Minibinder substitutions against a bacterial HTH arsR-type domain-containing protein

A phenylalanine near the target's C-terminus stands out at this site, surrounded by side chains from two helices of the starting minibinder. The target is a bacterial HTH arsR-type domain-containing protein, possibly one domain of a longer chain. All structures and changes in binding described here are predicted, not measured.

Target sequence: MERHLKGIANHYRIEILILLSKNNKLTLEEIIELIGAHERTVGEHVRRLYLAGLVDKKYRGRYVEHTLSPYGNLFVRFLKLFQNT

Starting binder sequence: SEEELARLFKEAFFDKNYDKFYEAAKEANPGKSEEEIEAIVEKAKDAMFDIVVDLLKEKIKKGFTLEEVEELVKNQ

In silico complex, binder last:
């Protein structure tokens, strides 16, 4: 298992979590646009965050809104300690 | 070491907020036993641990000492 690939994945996951702390109720398309990475890459990271319980989904008809779960909110408080360093 | 970083996150952050994680899991999963809720919290911890270890290792590579990281986390 390549540690380099894992580190890159976790970088995007951190960015997504921080994004959702600042922007509530985003669709996947909005997350992709704001992150600025390939659709497949962002989608997989969002899915992994959802499966881990850090991101919640709310279905609004044809689209899905993403928010931080209570776990995600608490975790972002920790992550922000290192955001500007 | 990764073990030291894992202990730092657990002792300085996760354990101090365990009740909040537990209550959030309980609210999200009504009707589950205490053992089932604890397992859900443990799964979320594992996901957070994976991300945190990589983050802290990068900060140490950029010149943070383990002591500086420890102080930053413990003063929250």
């Amino acid at each position: 298992m390549e540690r380099h690939l894992k580190g890159i994945a976790n970088h995007y996951r951190i960015e997504i979590l921080i994004l959702l702390s600042k922007n509530n109720k985003l669709t996947l398309e909005e997350i992709i646009e704001l992150i600025g990475a390939h659709e497949r890459t962002v989608g997989e990271h969002v899915r992994r965050l959802y499966l881990a319980g850090l991101v919640d989904k709310k279905y609004r008809g044809r689209y899905v809104e993403h928010t931080l779960s209570p776990y995600g909110n608490l975790f972002v408080r920790f992550l922000k300690l290192f955001q500007n360093t | 070491s990764e073990e030291e970083l894992a202990r730092l996150f657990k002792e300085a952050f996760f354990d101090k907020n365990y009740d909040k994680f537990y209550e959030a899991a309980k609210e999200a999963n009504p009707g589950k036993s205490e053992e089932e809720i604890e397992a859900i919290v443990e799964k979320a911890k594992d996901a957070m641990f994976d991300i945190v270890v990589d983050l802290l290792k990068e900060k140490i590579k950029k010149g943070f000492t383990l002591e500086e990281v420890e102080e930053l986390v413990k003063n929250q």

That residue, target Phe82, ends a hydrophobic stripe running through Tyr71, Leu74, Phe75, Phe78 and Leu81. Target Ile14 and Leu54 adjoin the stripe, and Arg3, Lys6 and Asn10 form a polar edge. The 76-residue binder meets this surface with three helices. Every substitution is in the binder, and each round is compared with the current lead, initially the starting design.

Round 1. p.Phe13Arg + p.Asp54Gln is predicted to be strongly unfavorable against this target. In the lead, helix 1 Phe13 rests on target Leu74 and Phe78, and helix 2 Asp54 hydrogen-bonds to target Asn10. The variant cannot be placed reliably, so its contacts are unknown. A charge on the hydrophobic stripe is a plausible cause, though the substitutions are not tested separately.

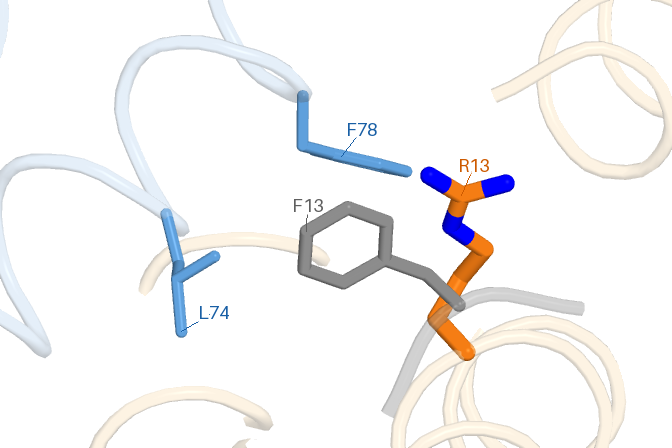
p.Phe13Arg near target Leu74 and Phe78, laid onto the earlier design's pose, with the old side chain gray, the new one orange and target residues blue. These views use one predicted model apiece and draw its polar contacts as dashes; a bond that most other predictions lack is treated as absent in the text.

Round 2. The predicted affinity of p.Phe13Leu + p.Lys43Arg comes out behind the current lead. Helix 2 Lys43 only grazes target Leu51, and arginine preserves its charge. The binding mode becomes uncertain, perhaps because leucine, although hydrophobic, lacks the broad ring that covers target Leu74 and Phe78.

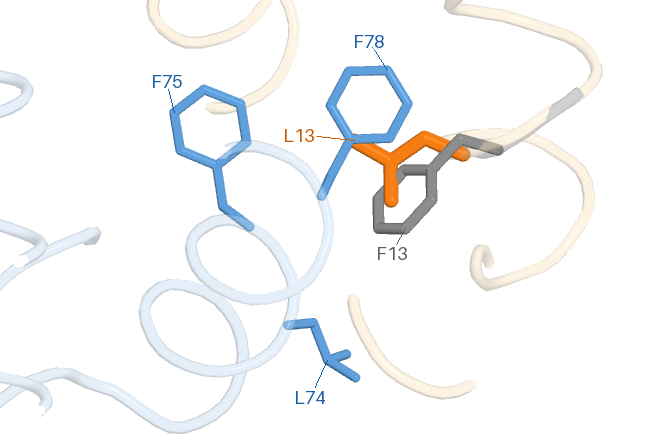
p.Phe13Leu with target Leu74, Phe75 and Phe78.

Round 3. p.Lys20Ile + p.Ile51Lys is expected to be very unfavorable for binding. Helix 1 Lys20 lies along target Leu74, near the like charge of Arg77, while helix 2 Ile51 sits against target Ile14 and Phe75. No dependable complex emerges. Any relief of repulsion at position 20 may be outweighed by burying a lysine at 51.

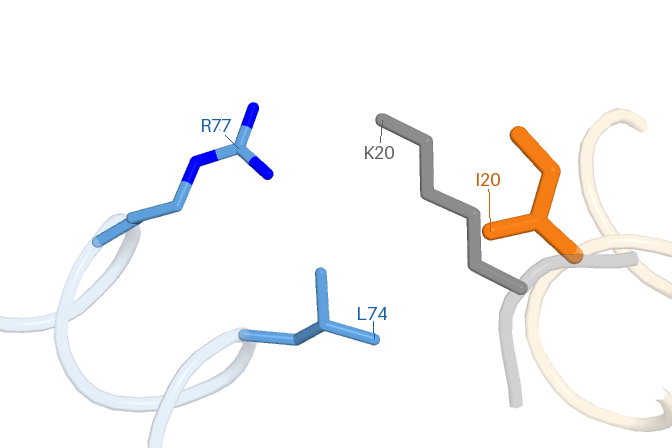
p.Lys20Ile near target Leu74 and Arg77, laid onto the earlier design's pose.

Round 4. According to the prediction, p.Met48Ile + p.Ile51Val + p.Leu72Phe makes the binder much worse at holding the target. Helix 2 Met48 reaches target Leu54 and Phe75, next to binder Ile51, and helix 3 Leu72 meets target Leu81 and Phe82. The variant's position is unresolved. All the replacements are hydrophobic, which suggests that shape matters too.

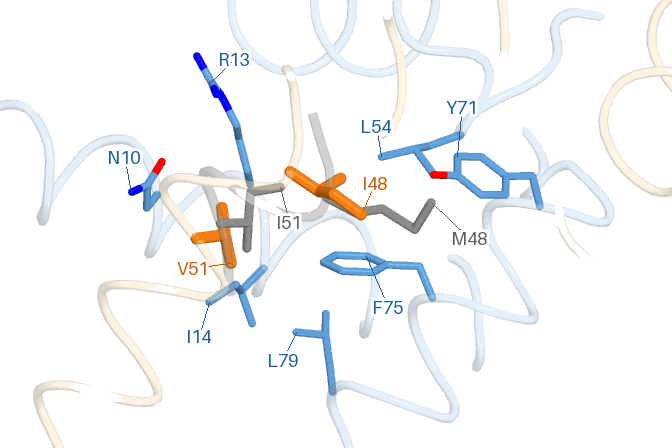
p.Ile51Val and p.Met48Ile amid target residues including Ile14, Leu54, Tyr71 and Phe75.

Round 5. For p.Met48Trp + p.Leu72Val, the prediction is heavily unfavorable, again without a trustworthy arrangement of the chains. Tryptophan may be too bulky for the space beside target Leu54 and Phe75, or valine too short to reach target Leu81 and Phe82.

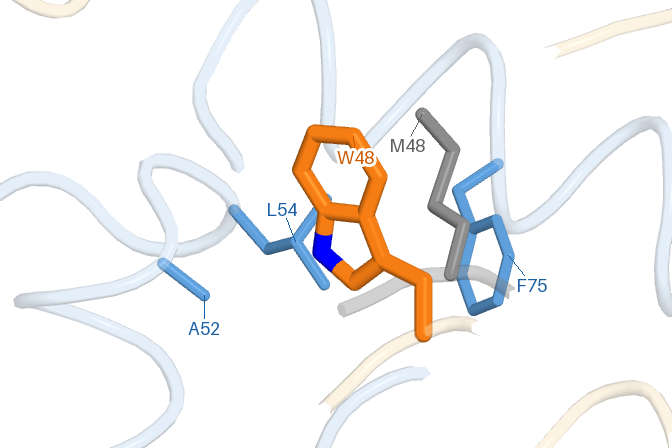
p.Met48Trp with target Ala52, Leu54 and Phe75.

Round 6. In computed affinity, p.Leu56Met + p.Lys57Ala comes out about even with the current lead and is not kept. On helix 2, Met56 retains leucine's contact with target Phe82 and adds Phe78, while Ala57 removes a positive charge near target Arg3. Binder Asp50 and Val73 gain contacts, but binder Leu55 loses target Ile14, so the changes may offset each other.

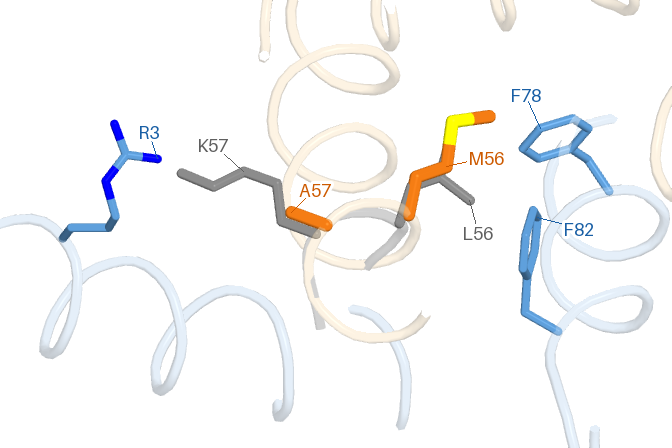
p.Leu56Met and p.Lys57Ala with target Arg3, Phe78 and Phe82.

Round 7. p.Phe9Tyr + p.Ile51Tyr is modelled as highly unfavorable for binding. Helix 1 Phe9 lies against target Phe75 and Phe78, and binder Ile51 reaches Phe75 too. The variant has no clear placement. Both tyrosines bring hydroxyls to a nonpolar patch, and the ring at 51 may also crowd target Ile14.

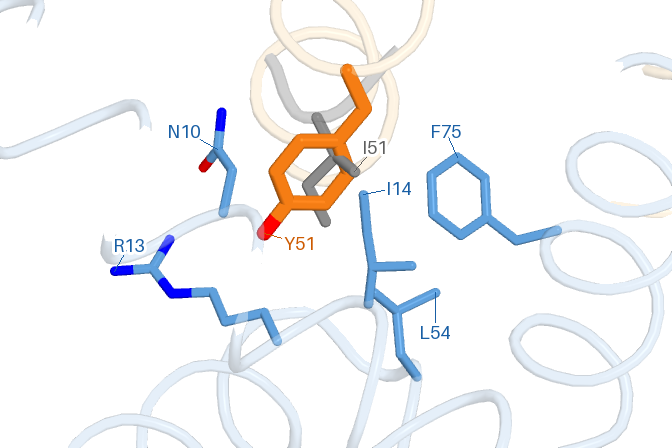
p.Ile51Tyr with target Asn10, Arg13, Ile14, Leu54 and Phe75.

Round 8. The prediction has p.Lys20Arg + p.Met48Val holding the target less well. Arginine keeps a positive charge where the lead approaches target Arg77, and valine shortens the side chain facing target Leu54 and Phe75. Lost reach at 48 is a reasonable guess, but the complex is too uncertain to confirm it.

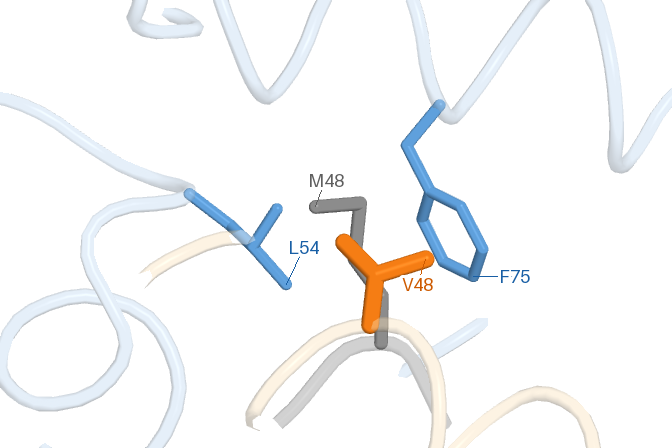
p.Met48Val with target Leu54 and Phe75.

Round 9. p.Phe9His + p.Leu55Pro is computed to be sharply unfavorable against the target, and its contacts cannot be read reliably. Histidine is a more polar partner for target Phe75 and Phe78. Proline removes the leucine that spans target Ile14 and Phe82 and probably distorts binder helix 2.

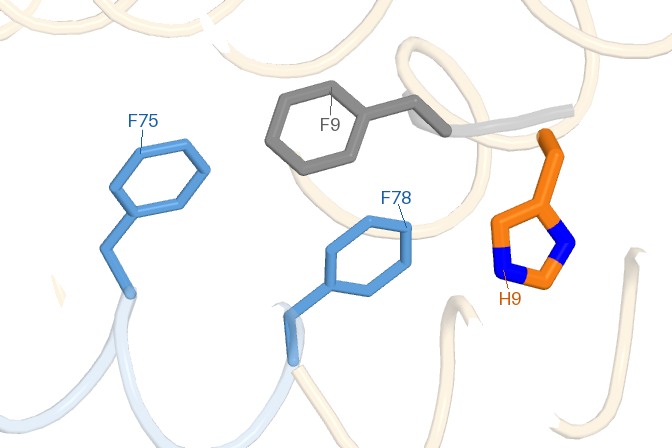
p.Phe9His near target Phe75 and Phe78, laid onto the earlier design's pose.

Round 10. The expected affinity of p.Phe64Gln + p.Gln76Asn is roughly level with the current lead, which stays. Both positions lie in binder loops. Gln64 gives up the ring's contact with target Thr85, while Asn76 still touches target Leu81. With several other contacts also shifting, the even result suggests some tolerance at this rim.

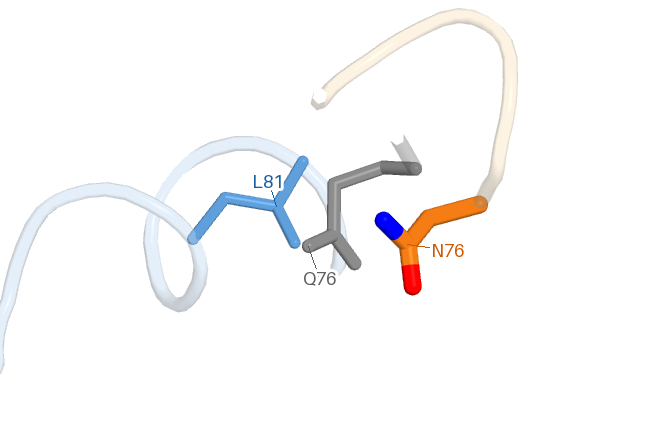
p.Gln76Asn with target Leu81.

Round 11. p.Glu2Arg + p.Met48Ile is predicted to be severely unfavorable for binding, with no credible bound geometry. Helix 1 Glu2 forms a salt bridge with target Arg3, which arginine would turn into repulsion. Every replacement of binder Met48 has also accompanied a loss, hinting that its flexible, unbranched chain suits target Leu54 and Phe75, although none is tested alone.

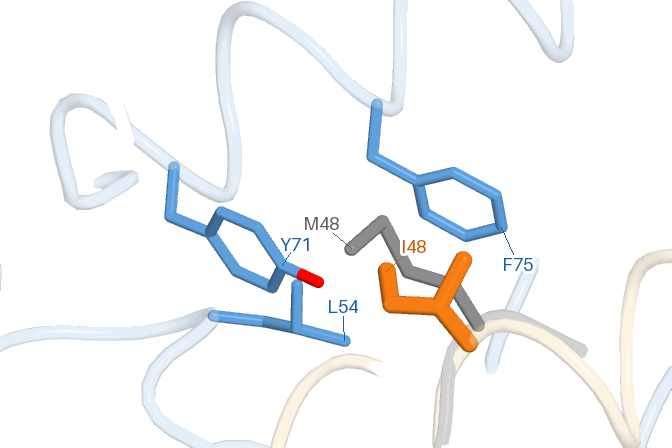
p.Met48Ile with target Leu54, Tyr71 and Phe75.

Round 12. As modelled, p.Lys20Phe + p.Lys59Ile leaves the binder far worse at holding the target. Helix 2 Lys59 lies against target Phe82 and Thr85, hydrogen-bonding to both backbones and to the threonine itself. The variant's orientation is in doubt. An isoleucine side chain cannot supply those bonds, though the new ring at 20, by target Leu74, could share the blame.

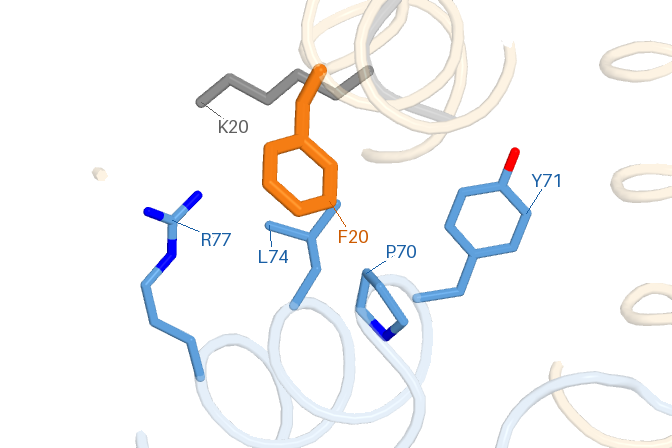
p.Lys20Phe with target Pro70, Tyr71, Leu74 and Arg77.

Round 13. The prediction for p.Phe13Met + p.Phe21Leu + p.Asp50Asn is strongly unfavorable, and no binding mode is established. Helix 1 loses the rings that cover target Tyr71, Leu74 and Phe78, and helix 2 loses the charge that pairs with target Lys6. With rounds 1 and 2, this points tentatively to a preference for an aromatic at binder position 13.

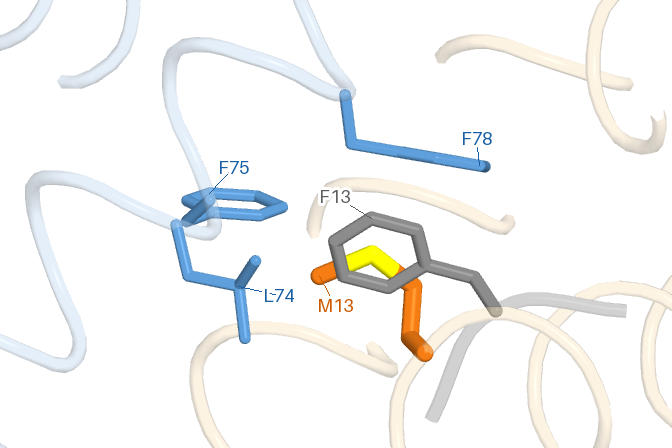
p.Phe13Met with target Leu74, Phe75 and Phe78.

Round 14. Set against the current lead, the modelled affinity of p.Lys57Tyr + p.Leu72Glu falls behind. Neither new side chain keeps steady contact with the target. Binder Val69 and the Lys59 backbone-directed hydrogen bond both release target Phe82, and binder Phe9 loses target Phe75. Since Lys57 is replaced without net cost in round 6, the likelier cause is a carboxylate where leucine covered target Leu81 and Phe82.

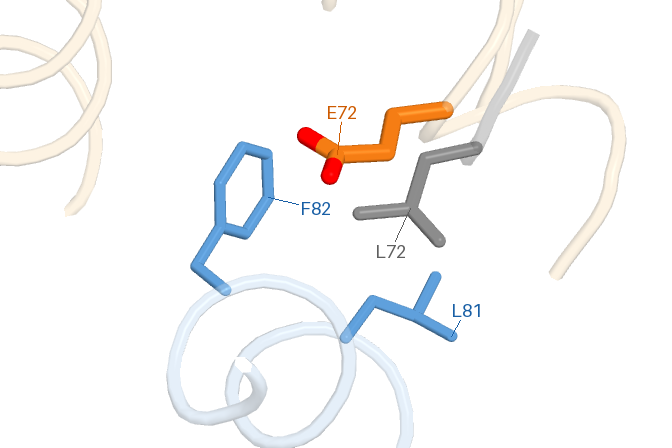
p.Leu72Glu with target Leu81 and Phe82.

Round 15. p.Lys20Arg + p.Ala24Gln + p.Leu56Arg is computed to be very unfavorable for binding. Helix 1 Ala24 touches target Pro70 in the lead, and the variant cannot be positioned with assurance. Arg56 puts a charge beside target Phe82, where leucine and methionine both fit, making it a suspect; Arg20, near target Arg77, is another.

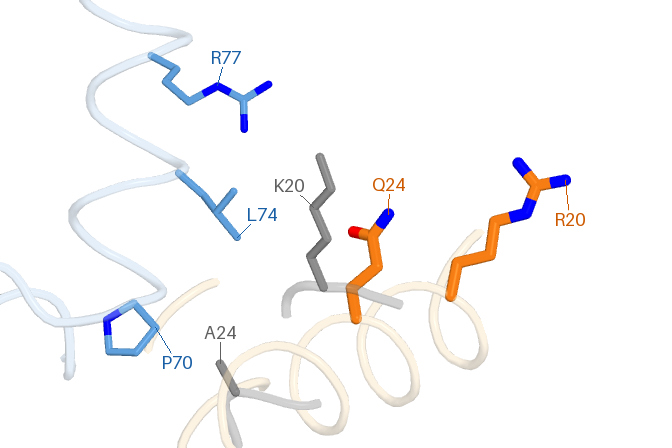
p.Ala24Gln and p.Lys20Arg near target Pro70, Leu74 and Arg77, laid onto the earlier design's pose.

Round 16. According to the prediction, p.Phe21Met + p.Leu72Ile makes the binder better at holding the target, and it becomes the current lead. Met21 gives up target Leu74 but stays against Tyr71 and adds a backbone hydrogen bond to it. Ile72 keeps target Leu81 and Phe82. Binder Asn17 picks up Leu74, and binder Met48 gains Tyr71 as binder Ala25 loses it. A better fit around that tyrosine may contribute, but neither substitution can take sole credit.

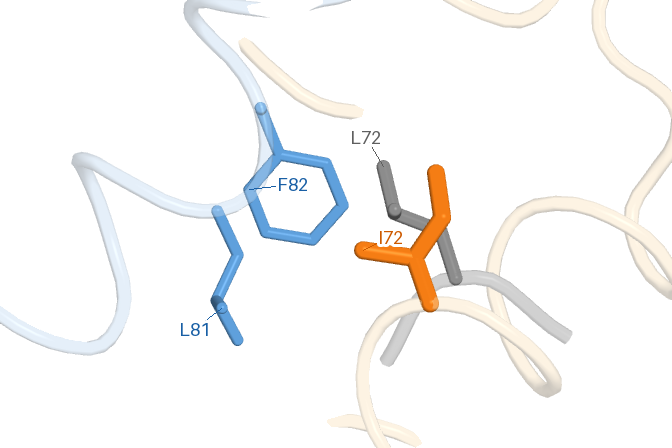
p.Leu72Ile with target Leu81 and Phe82.

Round 17. p.Ala24Gln + p.Asp46Ala + p.Val69Ile is predicted to be favorable against the target, and all three are carried forward. Gln24 touches target Pro70 and Tyr71 as alanine did, helix 3 Ile69 keeps target Phe82, and helix 2 position 46 remains without steady contact. Binder Asp50 and Ile51 gain contacts with target Asn10, though the local contacts do not explain the improvement. Gln24 is evidently acceptable here, despite its presence in round 15.

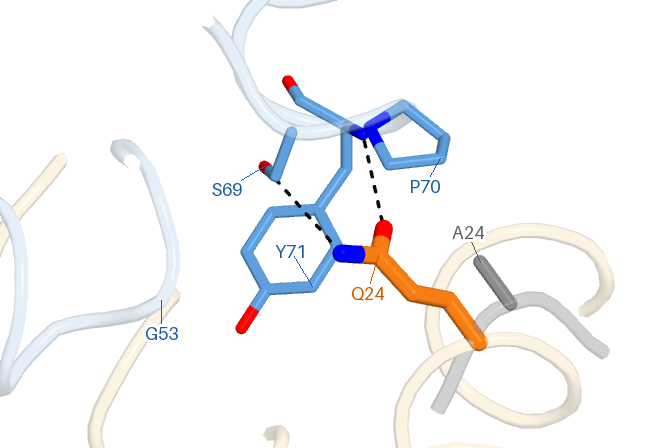
p.Ala24Gln with target Gly53, Ser69, Pro70 and Tyr71.

Round 18. The predicted affinity of p.Met21Ala + p.Val52Ile + p.Lys62Glu comes out far behind the current lead, and the complex is poorly defined. Alanine removes most of the side chain against target Tyr71, and isoleucine may overfill the space where helix 2 Val52 meets target Phe75 and Phe78. Binder Lys62 has no lasting target contact to lose.

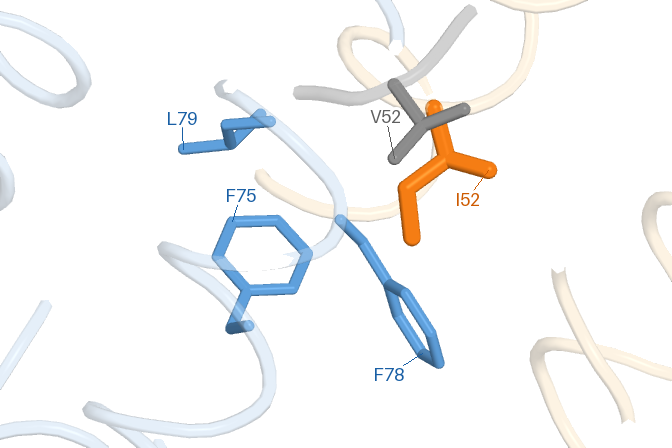
p.Val52Ile with target Phe75, Phe78 and Leu79.

Round 19. p.Phe64Met + p.Val73Ile is predicted to be highly favorable for binding and becomes the current lead. Met64 retains target Thr85 and now reaches Phe82, while helix 3 Ile73 keeps target Phe78 and Phe82 with a slightly larger side chain. Binder Phe9 gains target Phe75, although Asn17 and Asp50 each give up a contact. Fuller enclosure of Phe82 is a plausible explanation, with the share of each substitution unknown.

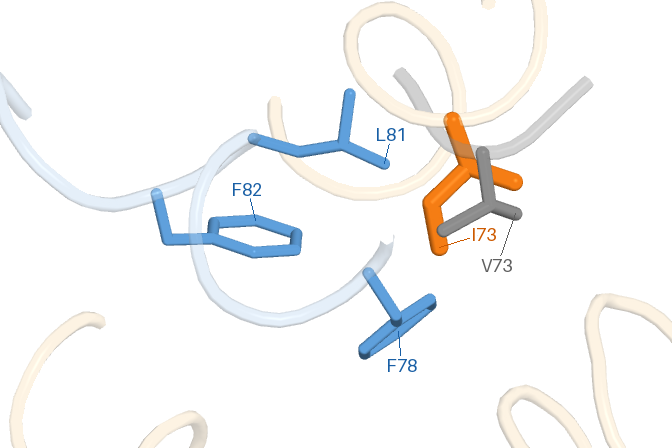
p.Val73Ile with target Phe78, Leu81 and Phe82.

The best design overall is the round 19 variant, p.Phe21Met + p.Ala24Gln + p.Asp46Ala + p.Phe64Met + p.Val69Ile + p.Leu72Ile + p.Val73Ile relative to the start. Its predicted binding is far better than the starting design's, and its interface is modelled with confidence.

Final binder sequence: SEEELARLFKEAFFDKNYDKMYEQAKEANPGKSEEEIEAIVEKAKAAMFDIVVDLLKEKIKKGMTLEEIEEIIKNQ

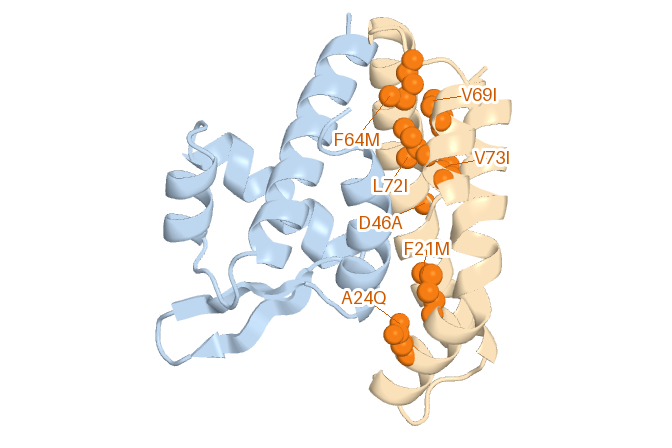
The whole final complex, with the target pale blue, the binder pale orange and side chains that differ from the start as orange spheres.

The predictions favor a close hydrophobic fit along the target's stripe, although every preference is inferred from grouped substitutions. Around target Phe82, they favor aliphatic side chains: leucine at binder 55, leucine or methionine at 56, methionine at 64, and isoleucine at 69, 72 and 73. Across target Leu74, Phe75 and Phe78, they favor retaining binder Phe9 and Phe13, with Met48, Ile51 and Val52 supplying the fit from helix 2. Methionine at binder 21 suits target Tyr71.

At the edges, the favored binder keeps acidic Glu2, Asp50 and Asp54 facing target Arg3, Lys6 and Asn10, and Lys59 hydrogen-bonding to the target's C-terminal end. Binder positions 57 and 76 appear more forgiving, and removing the like charge near target Arg3 or Arg77 brings no predicted gain in the combinations tried. The predictions disfavor charged or polar groups on the hydrophobic patch, proline within helix 2, and changes of size or branching at binder 48, 51 and 52.